Interviewer: The target is a NADAR domain-containing protein, or perhaps one domain of it, and the binder is a 67-residue minibinder.
Target sequence: MEKFTFFWRTASPFSQWHPADFTVNGISYTSAEQYMMHQKALLFGDQAIADKILKASSASVQKKLGRQVAGFNQEIWEANCKRIVYEGNHAKFTQNEDLLAALLATRGTTLVEASPDDRIWGVGLAEEDPRIRHRRTWRGTNWLGEILTRLRDEIGSD
Starting binder sequence: RRREEEEVAKKLKRKAPKLYEELKKAFEENGLSIEKLYEFLKEYKDVDIEDEEDIFEDFDAFIKKQQ

Co-folded model of the target and the binder:
């Protein structure tokens, strides 16, 4: 009897691309995507790309810059990317009261990124696909949805 | 700066005229000026604008910031 909250695309507060102002260690960010891509560049020591990411205001440009990070290693990225995404979303939701309220309103459900094209962060299915209603038929691991669900439950436990 | 912003817009209009007209229409429908369209497009000076889906996702974020 697991209940789901589906989200997809920038208009959703739960999207990495949703505009949100927050700070981490004295650095200002305009979206969770910007934080993720900036931390990716720093992880691999690409300061030139890191600086460009902070100057870019659109998420698509930040994503494309993240693809240009020199020295990228998939195993190192996979070992760090969930922590990085959790950290960015923790700052995003705890520093923006309207976004935090939206997150807490999903209590009792599992958040699911209904992205037909993303099988890692989302489930690889659109919300309209009947296979999205059962975990056993998902086509992706829903890492973003799982991170947000855990974050919500950890913030809301007190 | 205004001429540089117009050059990015001219490049998009030439390379992807249907996408350009869709963006222009979306700006008009949201009460935004042509100067706001040029402001939006200036960031794409150094990157390819190939993915229509991504640019409209950026548009959604841009609109939210205007409100």
């Amino acid at each position: 009897m697991e209940k789901f909250t589906f989200f997809w695309r920038t208009a959703s507060p739960f999207s990495q691309w949703h505009p949100a102002d927050f700070t981490v260690n004295g650095i200002s960010y305009t979206s969770a995507e910007q934080y993720m891509m900036h931390q990716k560049a720093l992880l691999f020591g690409d300061q030139a790309i890191a600086d460009k990411i902070l100057k870019a205001s659109s998420a698509s440009v930040q994503k494309k810059l993240g693809r240009q990070v020199a020295g990228f290693n998939q195993e190192i990225w996979e070992a760090n990317c969930k922590r990085i995404v959790y950290e960015g979303n923790h700052a995003k939701f705890t520093q923006n009261e309207d976004l935090l309220a939206a997150l807490l309103a999903t209590r009792g459900t599992t958040l699911v990124e209904a992205s037909p094209d993303d099988r890692i962060w989302g489930v690889g299915l659109a919300e309209e696909d009947p296979r999205i209603r059962h975990r056993r038929t998902w086509r992706g691991t829903n890492w973003l949805g799982e991170i947000l669900t855990r974050l919500r439950d950890e913030i809301g436990s007190d | 700066r205004r001429r540089e912003e117009e050059e990015v817009a001219k490049k998009l209009k030439r390379k992807a005229p249907k996408l350009y007209e869709e963006l222009k229409k979306a700006f008009e429908e949201n009460g935004l000026s042509i100067e706001k369209l040029y402001e939006f497009l200036k960031e794409y000076k150094d990157v390819d604008i190939e993915d229509e889906e991504d640019i409209f996702e950026d548009f959604d974020a841009f609109i939210k910031k205007q409100q």
Where on the target does the binder sit?

Designer: On a patch built from loops and a helix. The loops supply the target's R9, T10 and A11, then W17, H18 and P19, then A56, S57 and S58. The helical part supplies A59, S60, V61, K63, K64 and R67. So the site mixes positive charge, small polar groups and a few nonpolar surfaces. The binder meets it mostly with helix 4, helped by the end of helix 3 and the loop between them.

Interviewer: How are the effects known?

Designer: Structures and outcomes alike are computed from models of the interface; nothing here is measured in an experiment.

Interviewer: The first trial makes the substitution D58E. What does D58 do?

Designer: D58, in helix 4, packs against the target's S58 and S60, and its side chain hydrogen-bonds to S60 and to the backbone of A59 and S60. The substitution is predicted to make the complex bind worse, so the starting design remains the template. E58 has no reliably modelled placement. The charge is unchanged, so the likely problem is size: the longer side chain may not fit where the shorter one does.

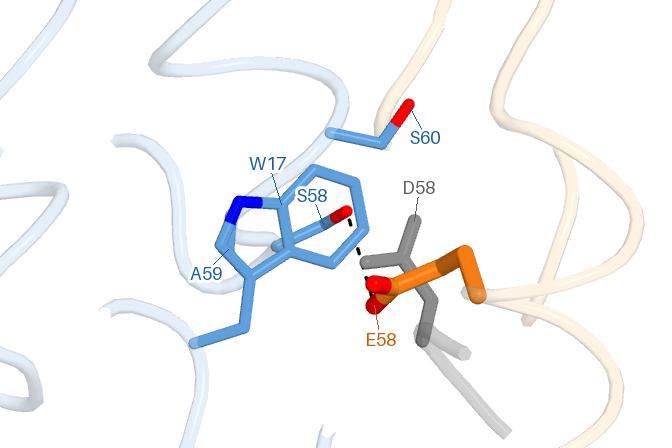
D58E in close-up, old side chain gray and new one orange, with the target's W17, S58, A59 and S60 in blue. These views use one predicted model apiece and draw its polar contacts as dashes; a bond that most other predictions lack is treated as absent in the text.

Interviewer: Next, D54N and E57D together, both in helix 4.

Designer: D54 packs on the target's W17 and S60 and forms a salt bridge with K63. E57 packs on R9, T10 and W17, pairs with R9's charge, and hydrogen-bonds to T10, both side chain and backbone. Predicted binding is reduced, and the template stands. Neither new residue is placed with confidence. N54 gives up the charge that faces K63, which may contribute, but the pair can't be split.

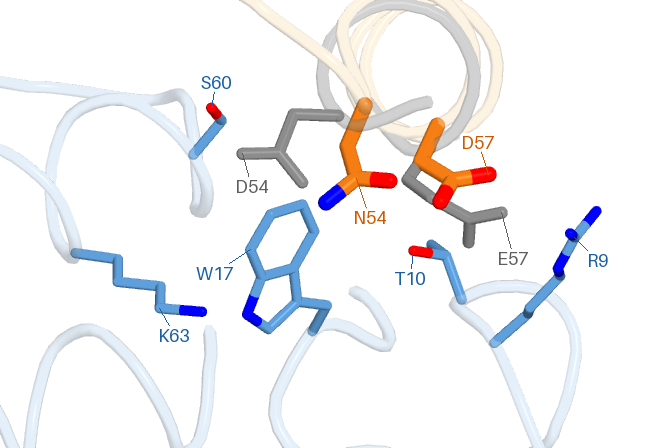
E57D and D54N, with the target's R9, T10, W17, S60 and K63.

Interviewer: Now E57T with D58L. Both acids go.

Designer: Those are the residues that hold R9 and T10 on one side and S58, A59 and S60 on the other. The pair is expected to hurt, and it isn't carried forward. The model gives no dependable position for T57 or L58. Neither carries a charge, so the likely cost is losing the partner for R9 and the polar contacts around S60.

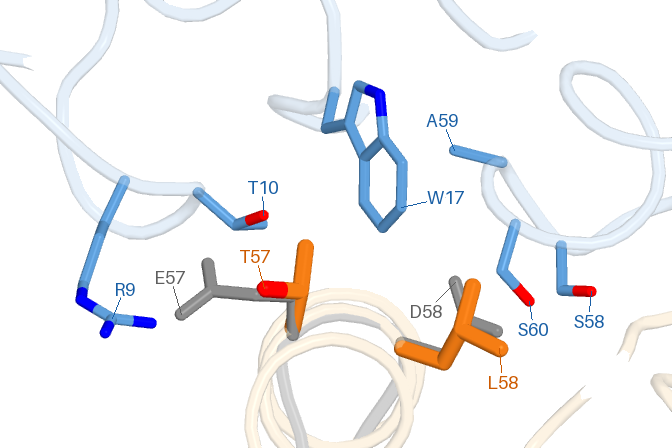
E57T and D58L, laid onto the earlier design's pose, with the target's R9, T10, W17, S58, A59 and S60.

Interviewer: D60I is next, a single substitution further along helix 4. What does D60 touch?

Designer: Only the target's T10, by packing. The substitution is predicted to stabilize the complex by a large margin, and D60I enters the template. I60 still packs on T10 and now reaches A11 as well. A nonpolar side chain probably suits these small neighbors better than a charged one.

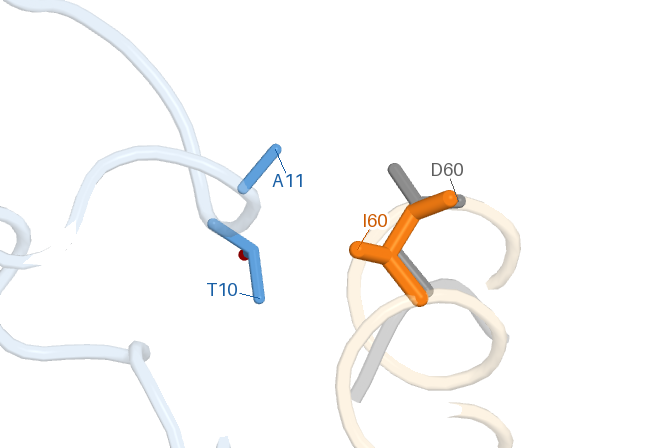
D60I, with the target's T10 and A11.

Interviewer: Then the loop before helix 4: D48E and E50D, which trade lengths but keep both charges.

Designer: D48's backbone hydrogen-bonds to the target's K64, while E50 only comes near K64. The predicted effect is positive, and both substitutions join the template. D50 now forms salt bridges with K64 and R67, E48 makes only marginal contact with K64, and the binder's Y44 gains a hydrogen bond to S58. The new charge pairing at D50 is the likeliest help, though the two changes were never separated.

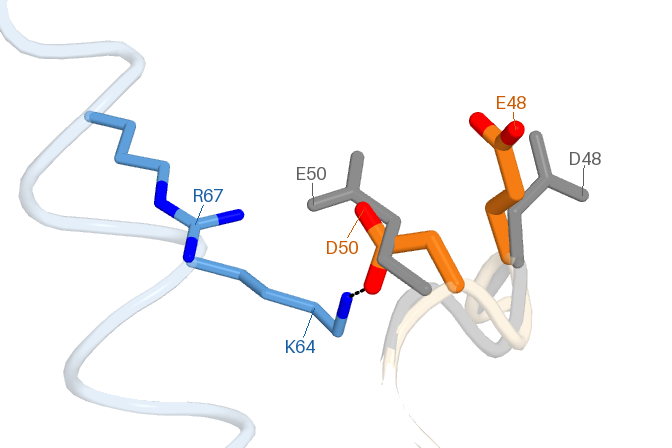
E50D and D48E, with the target's K64 and R67.

Interviewer: Back to helix 4, with E57I and K65L. Two charged residues become nonpolar.

Designer: E57 has the same role as before, on R9, T10 and W17, and K65 packs on the target's P19. This pair is predicted to destabilize the complex strongly, so the template is unchanged. Neither isoleucine nor leucine settles into a trustworthy position. I57 can't pair with R9's charge, which is a plausible part of the loss; K65L may add to it.

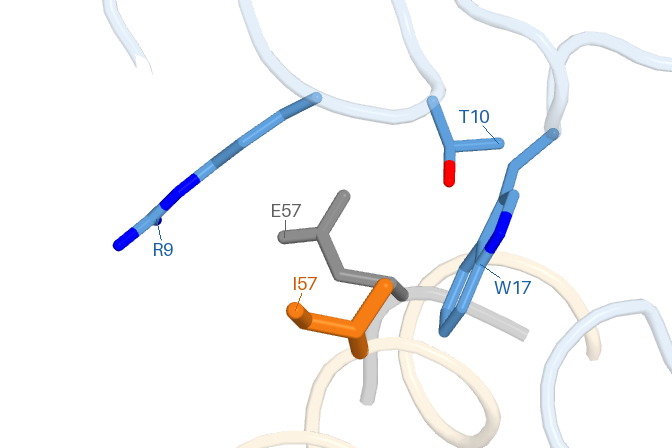
E57I, with the target's R9, T10 and W17.

Interviewer: K42M and K64I also swap charge for nonpolar side chains. What were the lysines doing?

Designer: K42, in helix 3, has no lasting contact with the target. K64, in helix 4, packs on the target's A11, H18 and P19. The complex is predicted to bind better, and both substitutions are kept. I64 stays against H18 and P19 but leaves A11, and the binder's E43 no longer packs on A56. A nonpolar residue plausibly suits P19, yet the contacts say nothing about what K42M contributes.

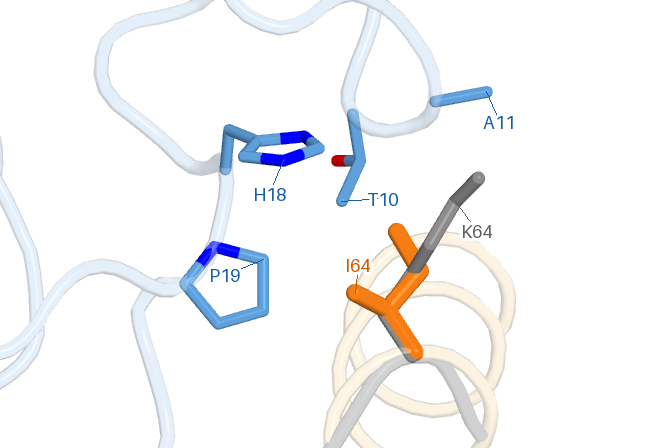
K64I, with the target's T10, A11, H18 and P19.

Interviewer: Next come E57A and A61E, one acid removed and another added a turn later.

Designer: E57 still engages R9, T10 and W17; A61 packs on the target's P19. Predicted binding is sharply reduced, and the template holds. Neither replacement has a clear modelled position. A57 is too small and uncharged to do E57's work, while E61 puts a charge where a small nonpolar residue met P19. Either could matter.

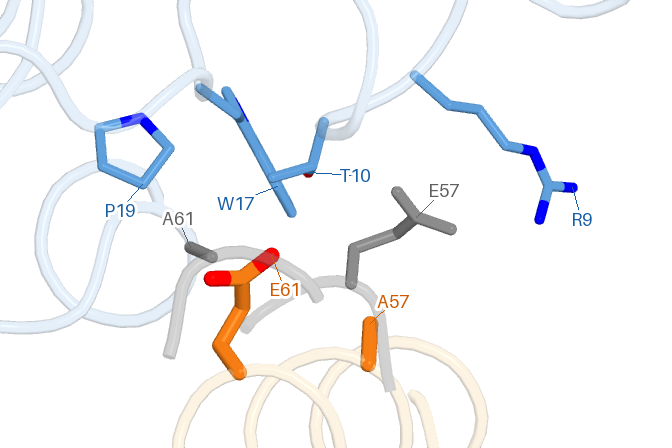
E57A and A61E, with the target's R9, T10, W17 and P19.

Interviewer: I60M and A61K: a more flexible nonpolar residue beside a long, charged one.

Designer: I60 packs on the target's T10 and A11, and A61 on P19. The pair is expected to hurt badly, so both residues stay as they were. M60 keeps T10 but loses A11. K61 keeps P19 and even gains hydrogen bonds to T30 and to the backbone of S57. Those extra bonds don't rescue the prediction, and the contacts don't fully explain why.

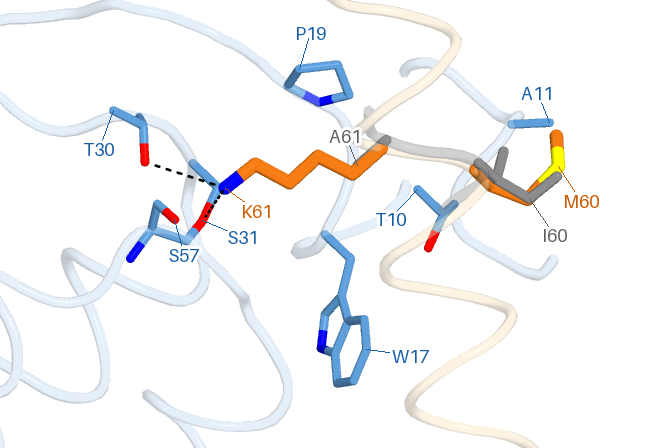
A61K and I60M, with the target's T10, A11, W17, P19, T30, S31 and S57.

Interviewer: I55F and K65S, again in helix 4.

Designer: I55 lies at the margin, just near the target's S60, and K65 packs on P19. The predicted effect is negative, and the template carries on unaltered. F55 has no lasting contact, while S65 remains on P19. Elsewhere the binder's V47 gains packing on V61, and D58 gains a hydrogen bond to S58. Judged by contacts alone, this result is unexplained.

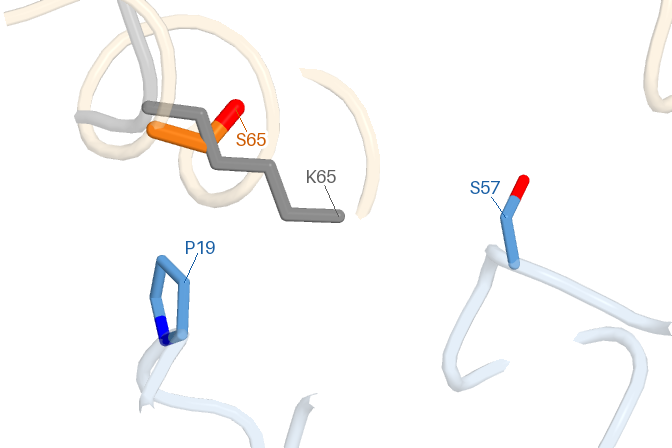
K65S, with the target's P19 and S57.

Interviewer: Position 57 again: E57F, with K65R. Could an aromatic ring work next to W17?

Designer: It would replace E57's packing on R9, T10 and W17, its salt bridge with R9 and its hydrogen bonds to T10. K65 packs on P19. The complex is predicted to bind worse, and neither substitution is adopted. F57 does pack on R9 and W17, and R65 stays on P19. But a phenylalanine side chain can't replace the salt bridge or the hydrogen bonds, which probably outweighs the ring contact.

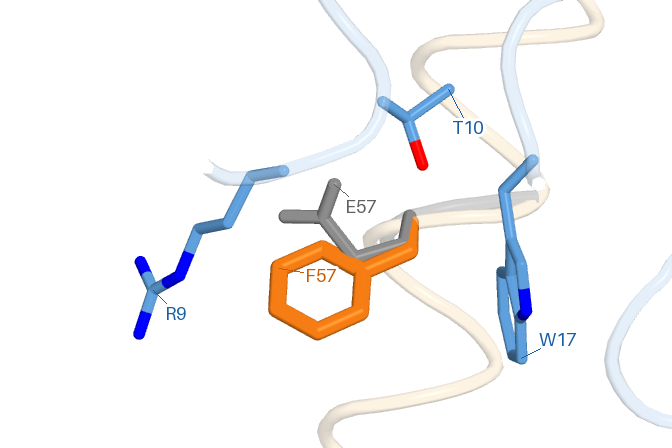
E57F, with the target's R9, T10 and W17.

Interviewer: E48D is next, returning that position to its original residue, alongside another D58E.

Designer: In the template, E48's backbone hydrogen-bonds to the target's K64, and D58 holds S58, A59 and S60. Together the changes are predicted to destabilize the complex severely, so they are dropped. D48 loses its lasting contact. E58 keeps much of the old network but not the bond to A59's backbone. D54 picks up packing on S60, while E43 loses its hydrogen bonds to, and packing on, S57. The longer E58 may disturb its surroundings.

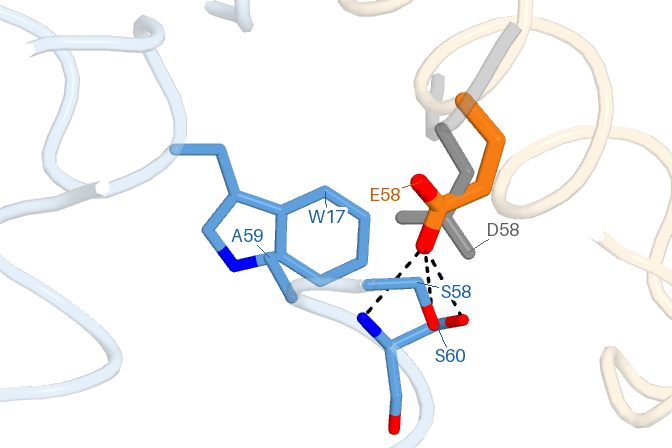
D58E in the updated template, with the target's W17, S58, A59 and S60.

Interviewer: D54E on its own: same charge, one step longer.

Designer: D54 packs on the target's W17 and forms a salt bridge with K63. Predicted binding is essentially unchanged, and D54 is retained. E54 makes the same two contacts, so either acid appears able to serve K63.

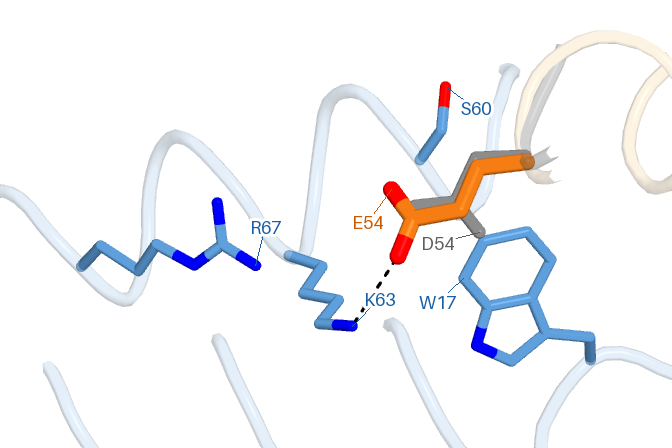
D54E, with the target's W17, S60, K63 and R67.

Interviewer: L12F, far away in helix 1?

Designer: L12 has no lasting contact with the target. The substitution is predicted to make almost no difference, and L12 stays. F12 doesn't touch the target either, which fits the flat result.

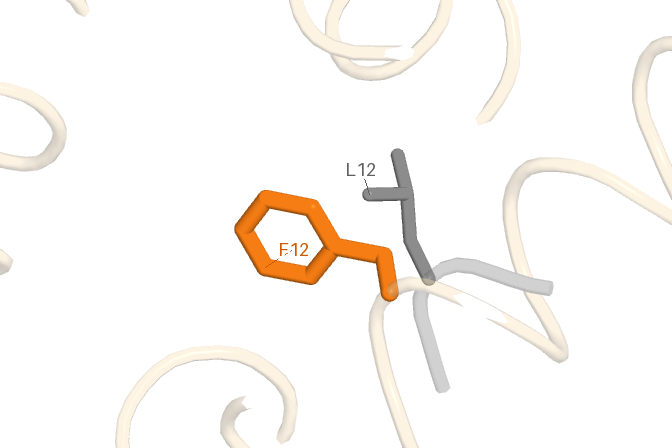
L12F, with no target residue close enough to be drawn.

Interviewer: D54Q with D58M removes two negative charges.

Designer: D54 serves W17 and K63; D58 serves S58, A59 and S60. Predicted binding is greatly reduced, and the template keeps both acids. Neither new side chain has a convincing placement. Q54 is polar but uncharged, and M58 is nonpolar, so lost charge and polarity are the likely causes, in unknown shares.

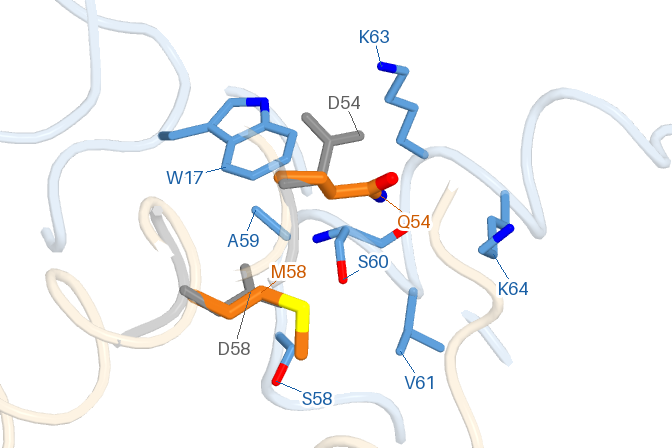
D58M and D54Q, laid onto the earlier design's pose, with the target's W17, S58, A59, S60, V61, K63 and K64.

Interviewer: D50E and D58E lengthen two acids at once.

Designer: D50 forms salt bridges with the target's K64 and R67, and D58 makes its usual contacts. The pair is expected to hurt a great deal, and the template is left alone. E50 only skirts K64. E58 keeps D58's contacts and adds W17, and I64 gains T10, but E43 loses its packing on S57 and S58 and its bond to S57's backbone. The lost salt bridges are a likely factor.

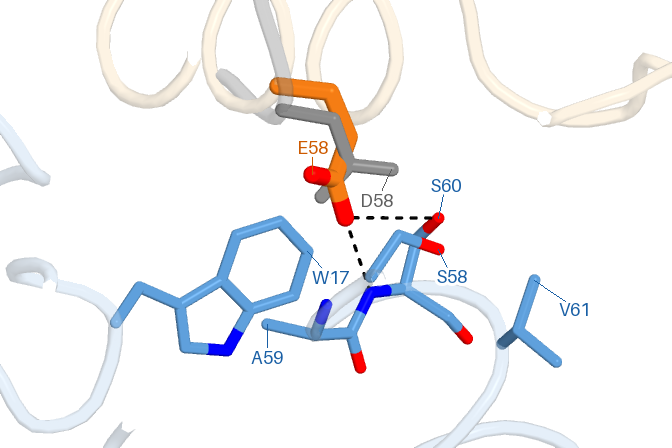
D58E beside D50E, with the target's W17, S58, A59, S60 and V61.

Interviewer: Y44M and I55L. What does the tyrosine contribute?

Designer: Y44, in helix 3, hydrogen-bonds to the target's S58 and packs on V61; I55 merely approaches S60. The complex is predicted to bind far worse, so both originals remain. M44 packs on S58 but can't supply the tyrosine's hydrogen bond. L55 has no lasting contact. V47 gains V61 and I64 gains T10, while E43 loses its hold on S57. The missing hydroxyl is a reasonable suspect, not a proven one.

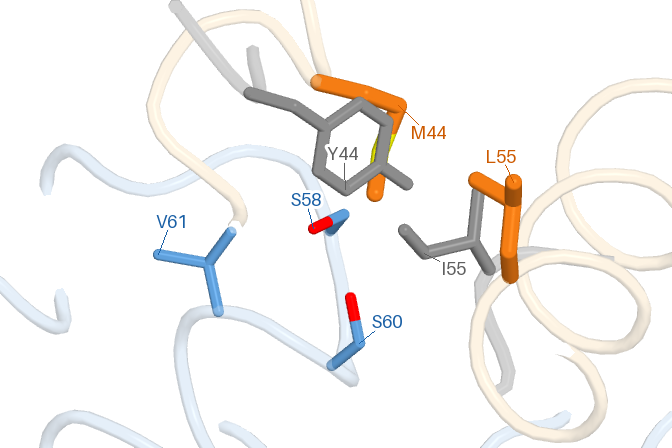
Y44M and I55L, with the target's S58, S60 and V61.

Interviewer: And I55Y with I64T?

Designer: I55 is still marginal near S60, and I64 packs on the target's H18 and P19. The predicted effect is strongly negative, and the template is retained. Y55 gains a hydrogen bond to K64, but T64 keeps only P19. A smaller, more polar residue probably covers that nonpolar surface less well, though I55Y may share the blame.

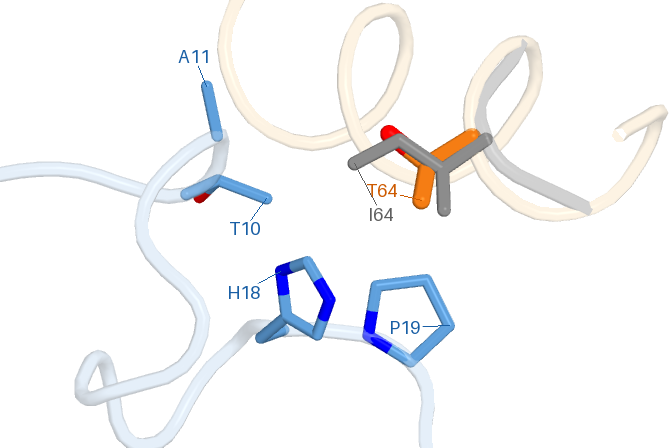
I64T, with the target's T10, A11, H18 and P19.

Interviewer: Which design is the overall best?

Designer: The template after K42M and K64I, which also carries D60I, D48E and E50D. It is predicted to bind much better than the starting design.
Final binder sequence: RRREEEEVAKKLKRKAPKLYEELKKAFEENGLSIEKLYEFLMEYKDVEIDDEEDIFEDFIAFIIKQQ

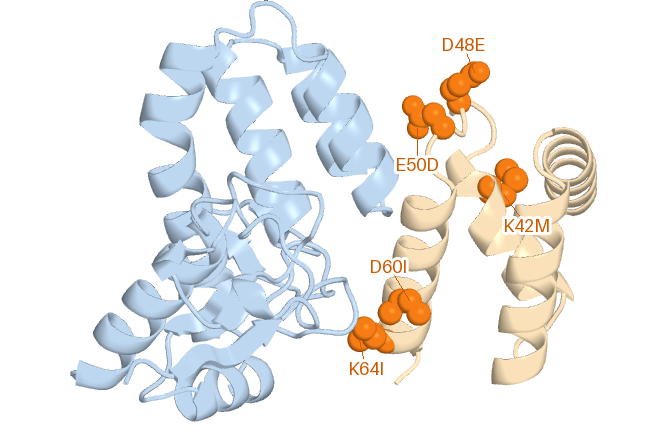
The whole final complex, target pale blue and binder pale orange, with the changed side chains as orange spheres.

Interviewer: What does this target want from a binder?

Designer: The predictions favor acids placed opposite its basic residues. E57 answers R9 and T10, and every replacement tried there, D, T, I, A or F, sits in a losing pair. D50 answers K64 and R67. At 54, D and E look interchangeable, while the uncharged N and Q appear only in losing pairs. E53, which pairs with R9, was never varied.

Around the target's S57 to S60, length matters too. D58 is favored over E, which is predicted to do worse even alone. E43 and Y44 add polar contacts to S57 and S58, and E43's were weakened in several losing trials.

Near T10, A11, H18 and P19, the predictions favor nonpolar residues: I60 most clearly, I64 with less certainty because it arrived with K42M. A small A61 is the safer choice, since E and K there both came in losing pairs. Positions 55 and 65 stay unresolved, as their substitutions were never tested alone.

What to avoid is removing an acid that faces a basic residue, lengthening D58, or counting contacts as proof: some variants gained them and were still predicted to bind worse.